User: The target is a pentapeptide repeat-containing protein from Anaerolineae, possibly just one domain of it: MTVDEFLDKYYEGENNFEGVDLSGQNLEGLRLTDLNFSGANFAGANLEGAFLEGANLTNANLSGANLRGAELDRTNLTGANTAGANFDGAFFSSTIMPDGSVK
The starting design is a 69-residue minibinder: MSKDEEVLEWAIEEFEENGRAPVLDKVMEKAREVYGPGAGTEEWFEAVAHKALKGLSESESFIKPRRPR

In silico complex, binder last:
């Protein structure tokens, strides 16, 4: 799925993107608040500055993703693959980490 | 309007125009423009920028976003 196709569905009112493949896509600075991305593929995606407050990223693939400066308040990362992901400057608050701990 | 509000309003306008929030470094650049580059340390400007981005996330435009096209 391209980022443009994702945005079309999102603005049509879709909130469930379970299992979506957005690998390598540029999602910089997007409002992704409260969306369901369980099992989604974000491998190598640019999520710099993305707003992921309340998003469900359980079991998502974030390998190699750029999350520099991302807002992760109340984000659920349980079981997510974050190998090689960049979290520099990301904002954690009540964030469920991949191992289930809360930050 | 205060300088904090000026940075916040700029970030809101950027989001409304582009459908994407400005990244942290761009908000810091705007903050240096608004406050003057000597107003604080790099960390101080980072805090200003984060405050603006947090304010954006709580704004009406962000909660009920317009289509970016």
């Amino acid at each position: 799925m391209t980022v443009d196709e994702f945005l079309d569905k999102y603005y049509e009112g879709e909130n469930n993107f379970e299992g979506v493949d957005l690998s390598g896509q540029n999602l910089e600075g997007l409002r992704l608040t409260d969306l369901n991305f369980s099992g989604a593929n974000f491998a190598g995606a640019n999520l710099e500055g993305a707003f992921l407050e309340g998003a469900n990223l359980t079991n998502a693939n974030l390998s190699g993703a750029n999350l520099r400066g991302a807002e992760l308040d109340r984000t659920n990362l349980t079981g997510a693959n974050t190998a090689g992901a960049n979290f520099d400057g990301a904002f954690f608050s009540s964030t469920i980490m991949p191992d289930g701990s809360v930050k | 309007m205060s300088k904090d509000e000026e940075v916040l309003e700029w970030a809101i306008e950027e989001f409304e125009e582009n459908g994407r929030a400005p990244v942290l470094d761009k908000v810091m650049e705007k903050a240096r423009e608004v406050y003057g580059p000597g107003a604080g340390t790099e960390e101080w400007f980072e805090a200003v920028a984060h405050k603006a981005l947090k304010g954006l996330s709580e704004s009406e435009s962000f909660i009920k976003p317009r289509r970016p096209r």
How does it sit?

Advisor: The binder's Arg20, Ala21 and Val23 lie against target loops around Glu28, Gly29 and Glu48, and its Asp25 forms a salt bridge with the target's Arg68. Its third helix covers the target's Phe51 and Phe91, with His50 hydrogen-bonding to the target's Glu71. Its tail runs past the target's Arg31 to Tyr11 and Asp8. These structures, and every effect on binding, are computed predictions rather than measurements.

User: Each round changes the incumbent, the best design so far. The first puts alanine in place of the binder's Val23, which packs on the target's Glu28 and Glu48. How would you describe the impact on binding?

Advisor: Negative, the prediction says, so valine stays. Alanine only grazes Glu28, and the binder's Asp25 loses its salt bridge with the target's Arg68. A lone methyl group probably leaves this spot underfilled.

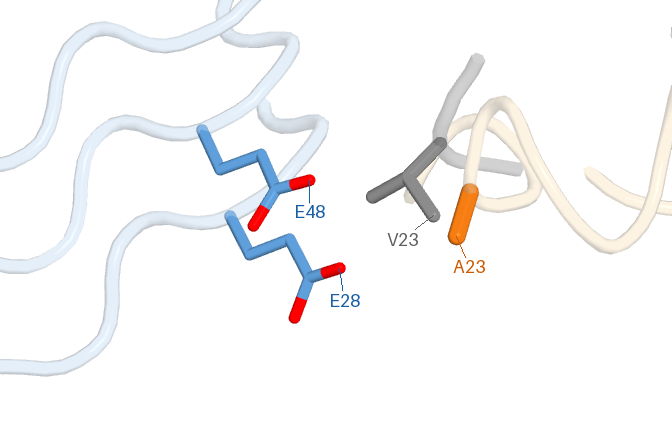
Alanine in place of Val23 near Glu28 and Glu48, with the old side chain gray, the new one orange and target residues blue. Only one of the repeated predictions is pictured each time, with dashes for its possible hydrogen bonds; only those that persist from model to model count as bonds in the text.

User: How's binding affected by tyrosine in place of that same Val23?

Advisor: Negatively, and by a large predicted margin. Tyrosine still packs on both target glutamates and even hydrogen-bonds to Glu28, so the contacts don't explain the drop. The ring may be too bulky.

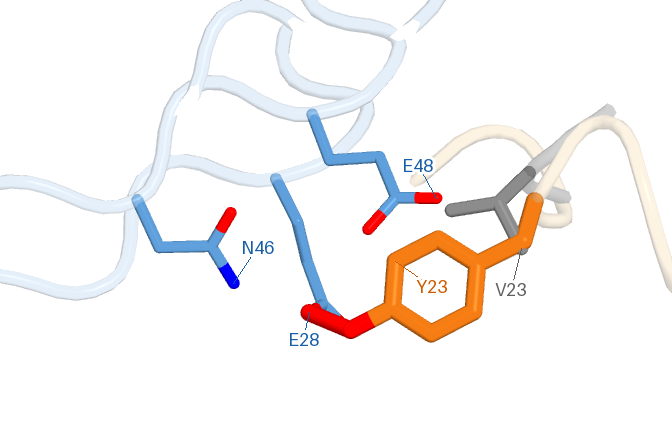
Tyrosine in place of Val23, with the target's Glu28, Asn46 and Glu48.

User: The binder's Arg66 just brushes the target's Tyr11. Should I prioritize lysine there when choosing which binders to make?

Advisor: No particular reason; predicted binding is about unchanged, and the incumbent stands. Lysine keeps the positive charge and brushes Tyr11 just as lightly.

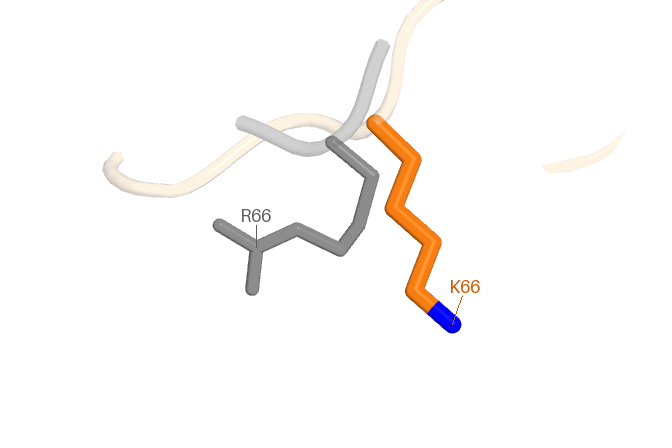
Lysine in place of Arg66, with no target residue near enough to draw.

User: What's the impact of histidine in place of Val23, against the target's Glu28 and Glu48?

Advisor: Negative, going by the prediction. Histidine packs on both and hydrogen-bonds to Glu28, while the binder's Asp25 no longer sits near the like-charged Glu48. That all sounds helpful, but as with tyrosine, a ring seems to fit less well than compact valine.

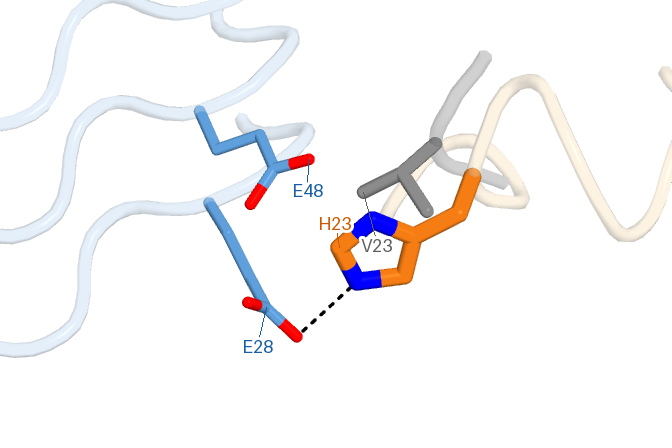
Histidine in place of Val23, with the target's Glu28 and Glu48.

User: The binder's Phe62 packs on the target's Arg31 and Phe51, and its backbone hydrogen-bonds to Arg31. How's binding affected by glutamate there?

Advisor: It isn't, really, in the prediction, so phenylalanine stays. Glutamate makes no lasting contact, but the binder's Leu56, Ser57 and Pro68 gain contacts with the target's Phe51, Glu53 and Leu30, respectively. Those may offset the lost ring.

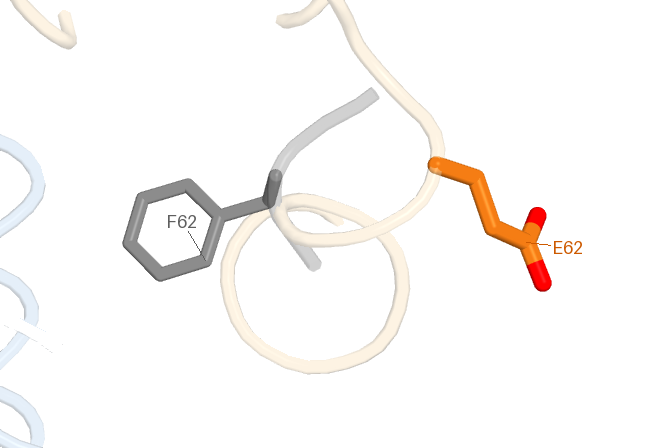
Glutamate in place of Phe62, with the old binder laid onto the new pose and no target residue near enough to draw.

User: Glu46, in the binder's third helix, has no steady contact with the target. Should I prioritize lysine in its place?

Advisor: Yes; predicted binding rises, and this becomes the incumbent. Lysine only skims the target's Gly89 and Phe91. The gain may owe more to charge, since the target is acidic overall and the swap turns a negative side chain positive.

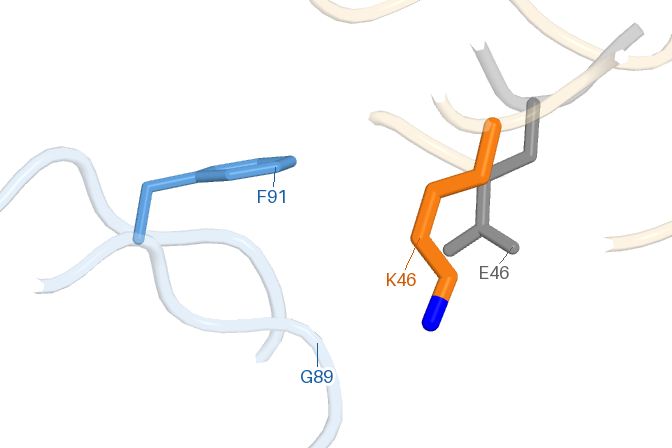
Lysine in place of Glu46, with the target's Gly89 and Phe91.

User: With Lys46 carried forward, how would you describe the impact of lysine in place of Arg66, which still brushes the target's Tyr11?

Advisor: Most likely negligible, by the prediction, so arginine remains. The same faint contact persists, suggesting that either positive side chain serves.

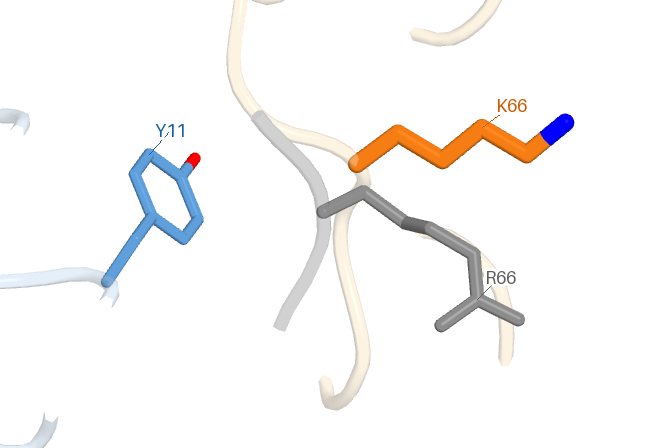
Lysine in place of Arg66, with the target's Tyr11.

User: How's binding affected by isoleucine in place of the binder's Pro68, which rests on the target's Tyr11?

Advisor: Hardly at all, as modelled, and proline stays. Isoleucine has no steady contact, but the binder's Arg67 gains a salt bridge and a hydrogen bond with the target's Asp4. The tail seems to trade one hold for another.

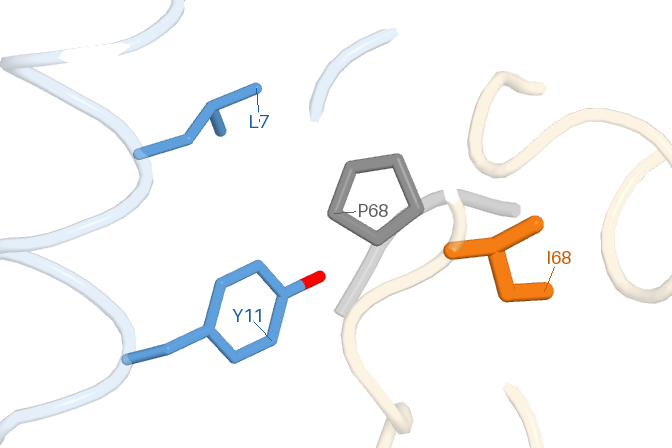
Isoleucine in place of Pro68, with the target's Leu7 and Tyr11.

User: The binder's Ile63 makes only glancing contact with the target's Arg31. Should I prioritize lysine there?

Advisor: Yes, binding is predicted to rise, so Lys63 joins Lys46 in the incumbent. Lysine also just grazes Arg31, but the backbone of the binder's Arg67 now hydrogen-bonds to the target's Tyr11. The tail may settle better, or added positive charge may again suit the acidic target.

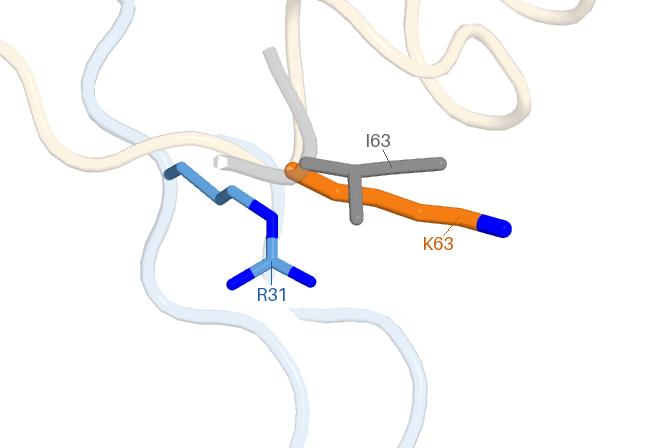
Lysine in place of Ile63, with the target's Arg31.

User: In this incumbent, Pro68 packs on the target's Leu7 and Leu30. What's the impact of phenylalanine in its place?

Advisor: Negative, in the prediction, so it isn't kept. The ring scarcely reaches the target's Tyr11, and the binder's Arg67 loses its backbone hydrogen bond to that residue. Proline's compact, rigid shape probably suits this tail arrangement better.

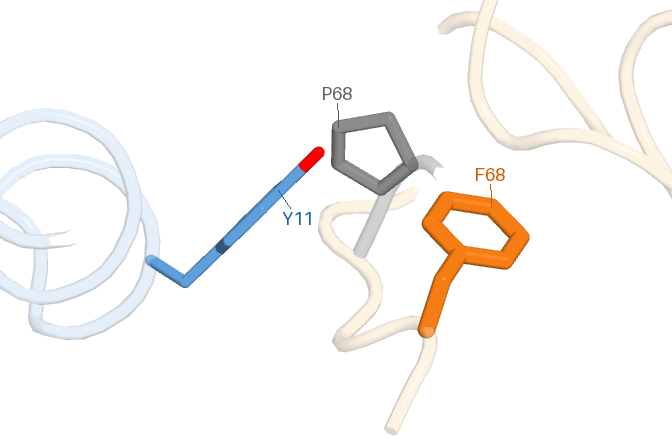
Phenylalanine in place of Pro68 near the target's Tyr11, with the old binder laid onto the new pose.

User: The binder's Lys46 now packs on the target's Gly89 and Phe91. How's binding affected by putting glutamate back?

Advisor: Negatively, as computed, so lysine stays. Glutamate merely brushes Gly89 and leaves Phe91. This agrees with the earlier swap: lysine's long chain and positive charge both plausibly help.

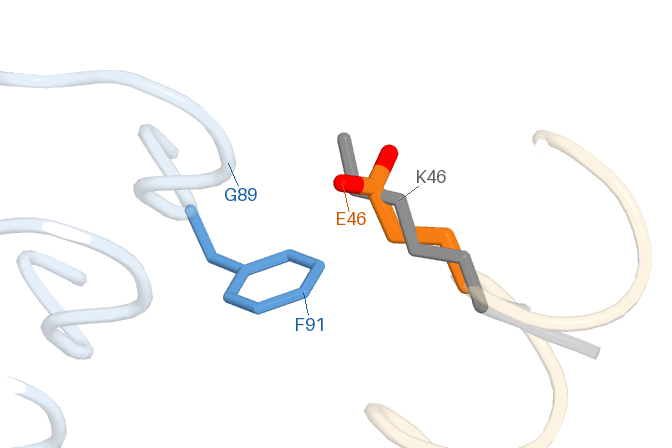
Glutamate in place of Lys46, with the target's Gly89 and Phe91.

User: The binder's Arg20 hydrogen-bonds to the backbone of the target's Glu28 and packs on Gly29. Should I prioritize tyrosine there?

Advisor: No, deprioritize it; predicted binding falls. Tyrosine keeps the Gly29 packing but loses the hydrogen bond. Arginine's long reach and hydrogen-bond donors appear well matched to this loop's backbone.

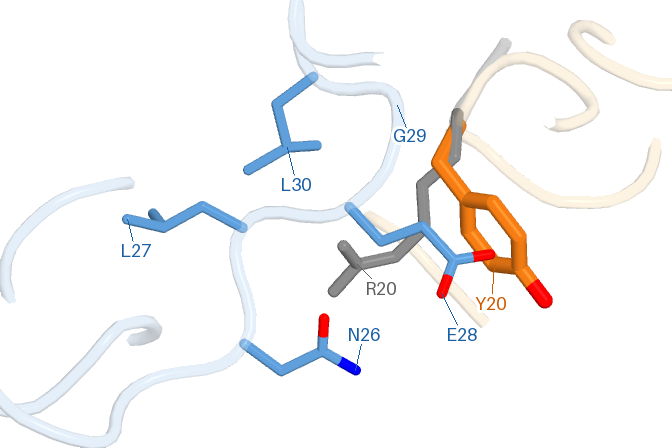
Tyrosine in place of Arg20, with the target's loop from Asn26 to Leu30.

User: This round has glutamate in place of Val23 and tryptophan in place of Arg67. The valine packs on the target's Glu28 and Glu48; the arginine forms a salt bridge with its Asp8, and packs on and hydrogen-bonds to its Tyr11. What's the impact?

Advisor: Strongly negative, by the prediction, and the incumbent stands. The binder gets no reliable placement, so there are no new contacts to read. Glutamate would face two like charges and tryptophan cannot form a salt bridge, but their effects can't be separated.

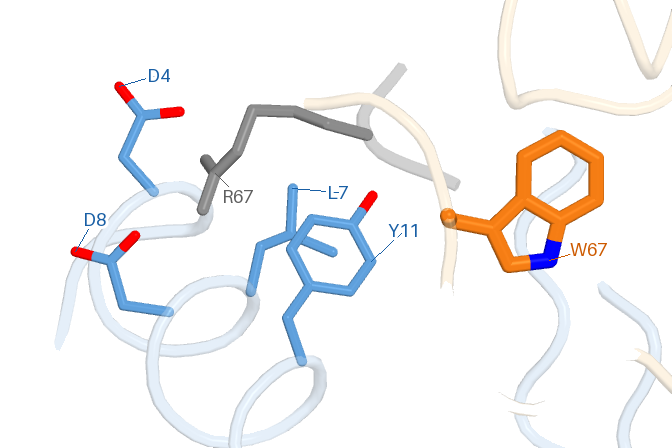
Tryptophan in place of Arg67, with the variant laid onto the earlier pose beside the target's Asp4, Leu7, Asp8 and Tyr11.

User: How's binding affected by aspartate in place of Phe62, which packs on the target's Arg31 and Phe51, together with tyrosine in place of that same Arg67?

Advisor: Predicted binding drops sharply, so neither is kept. Aspartate holds no steady contact, and tyrosine packs on Tyr11 without the hydrogen bond or the Asp8 salt bridge. The binder's Pro68 leaves the target's Leu7, though its Leu56 gains Phe51. Glutamate at 62 is tolerated in an earlier design, which casts suspicion on losing Arg67 without proving it.

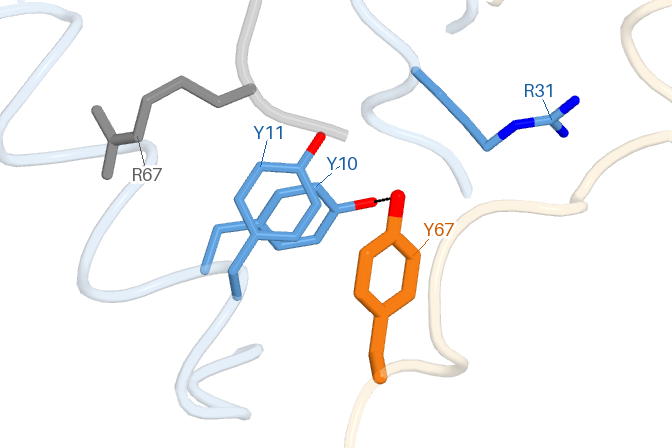
Tyrosine in place of Arg67 near the target's Tyr10, Tyr11 and Arg31, with the old binder laid onto the new pose.

User: Should I prioritize proline in place of Lys46, which lies on the target's Gly89 and Phe91?

Advisor: No; binding is expected to fall steeply. Proline makes no lasting contact and carries no charge. It also lacks the backbone hydrogen a helix needs, so it may distort the binder's third helix.

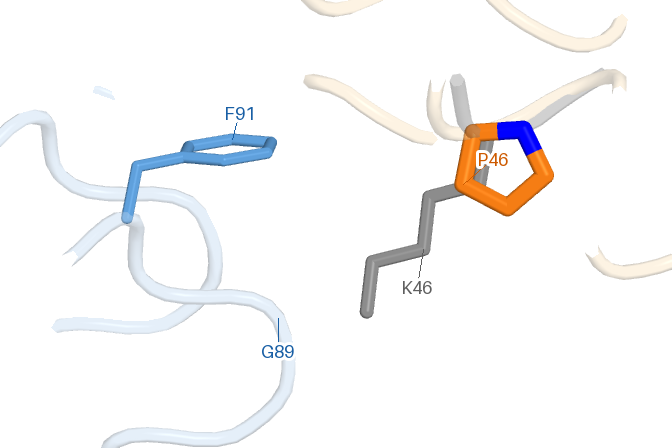
Proline in place of Lys46, with the target's Gly89 and Phe91.

User: Next is alanine in place of Arg20, which bonds to the target's Glu28 backbone, plus arginine in place of Lys63, which grazes the target's Arg31. How would you describe the impact?

Advisor: Very negative, as predicted, and neither carries forward. Alanine keeps the packing on the target's Gly29 but loses the hydrogen bond, while Arg63 grazes Arg31 as before. Losing Arg20 is the likelier cause, given the tyrosine round, though the pairing leaves that open.

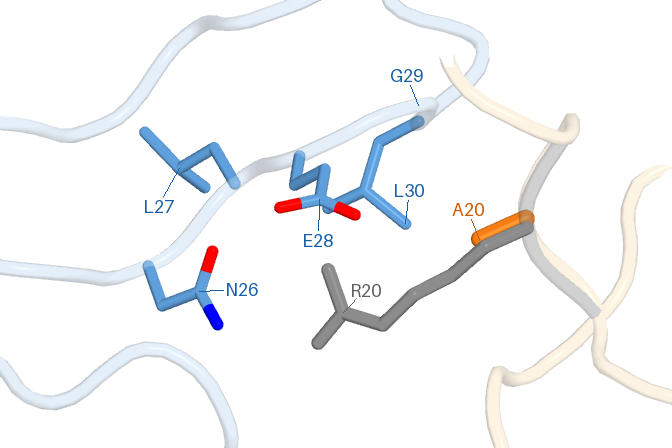
Alanine in place of Arg20, with the target's loop from Asn26 to Leu30.

User: How's binding affected by valines in place of both that Arg20 and Arg66, whose backbone now hydrogen-bonds to the target's Tyr11?

Advisor: Negatively, with a large predicted loss, so both arginines stay. Val66 keeps the backbone bond, while Val20 packs on the target's Gly29 without bonding to Glu28. That points toward position 20 again, but removing two positive charges could also matter.

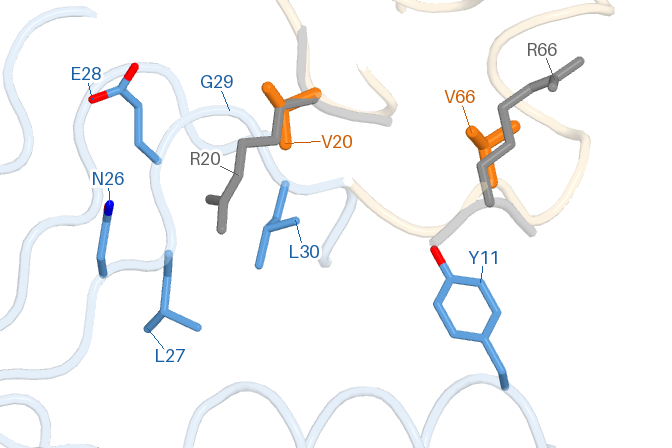
Valines in place of Arg20 and Arg66, with the target's Tyr11 and its loop from Asn26 to Leu30.

User: Should I prioritize threonine in place of Val23, against the target's Glu28 and Glu48, along with alanine in place of Ser57, against its Phe51?

Advisor: Yes; predicted binding rises, making this the incumbent. Both keep their packing, and the binder's Arg67 loses its backbone bond to the target's Tyr11, so the contacts don't explain the gain. Threonine offers valine's shape with a hydroxyl suited to acidic neighbors, and alanine favors helices and suits an aromatic face. Either or both could be responsible.

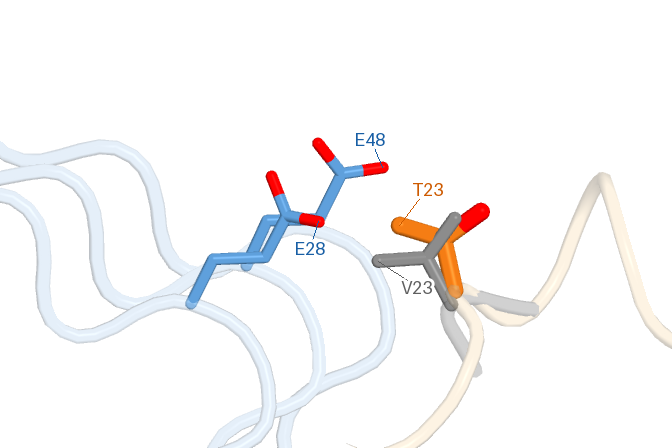
Threonine in place of Val23, with the target's Glu28 and Glu48.

User: Which design comes out best overall?

Advisor: The one with Thr23, Lys46, Ala57 and Lys63. It has a confidently modelled interface and is predicted to bind far better than the start: MSKDEEVLEWAIEEFEENGRAPTLDKVMEKAREVYGPGAGTEEWFKAVAHKALKGLAESESFKKPRRPR

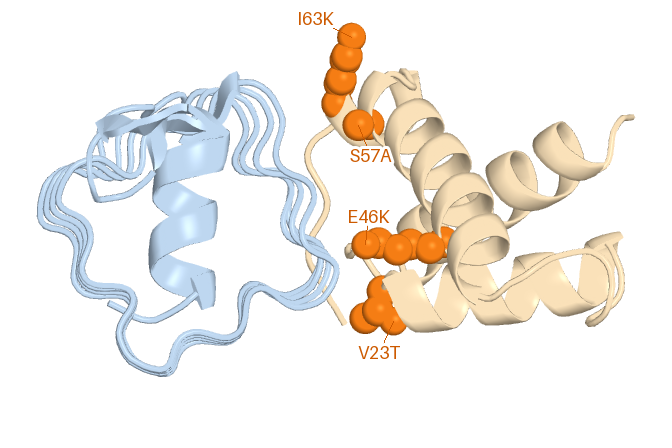
The final complex, with the target pale blue, the binder pale orange and side chains that differ from the start as orange spheres.

User: So what does this target want from a binder?

Advisor: Along the target's Asn26 to Gly29 loop, the predictions favor arginine at binder position 20, hydrogen-bonding to the backbone, with Ala21 lying close on Gly29. Between the target's Glu28 and Glu48, they favor a small branched side chain at 23, valine or threonine.

The target's Phe51 and Phe91 are covered by the binder's Leu24, Lys46, His50, Leu53, Ala57 and Phe62, mostly through nonpolar packing, with lysine favored at 46 and Phe62 apparently replaceable. The binder's Asp25 and His50 pair with the target's Arg68 and Glu71, though neither is varied here. In the tail, the predictions favor lysine at 63, proline at 68 and probably arginine at 67 for the target's Asp8, while 66 accepts lysine or arginine.

They disfavor alanine or rings at 23, glutamate or proline at 46, phenylalanine at 68 and replacing Arg20. Aromatics at 67 and glutamate at 23 also look risky, though they appear only in paired swaps.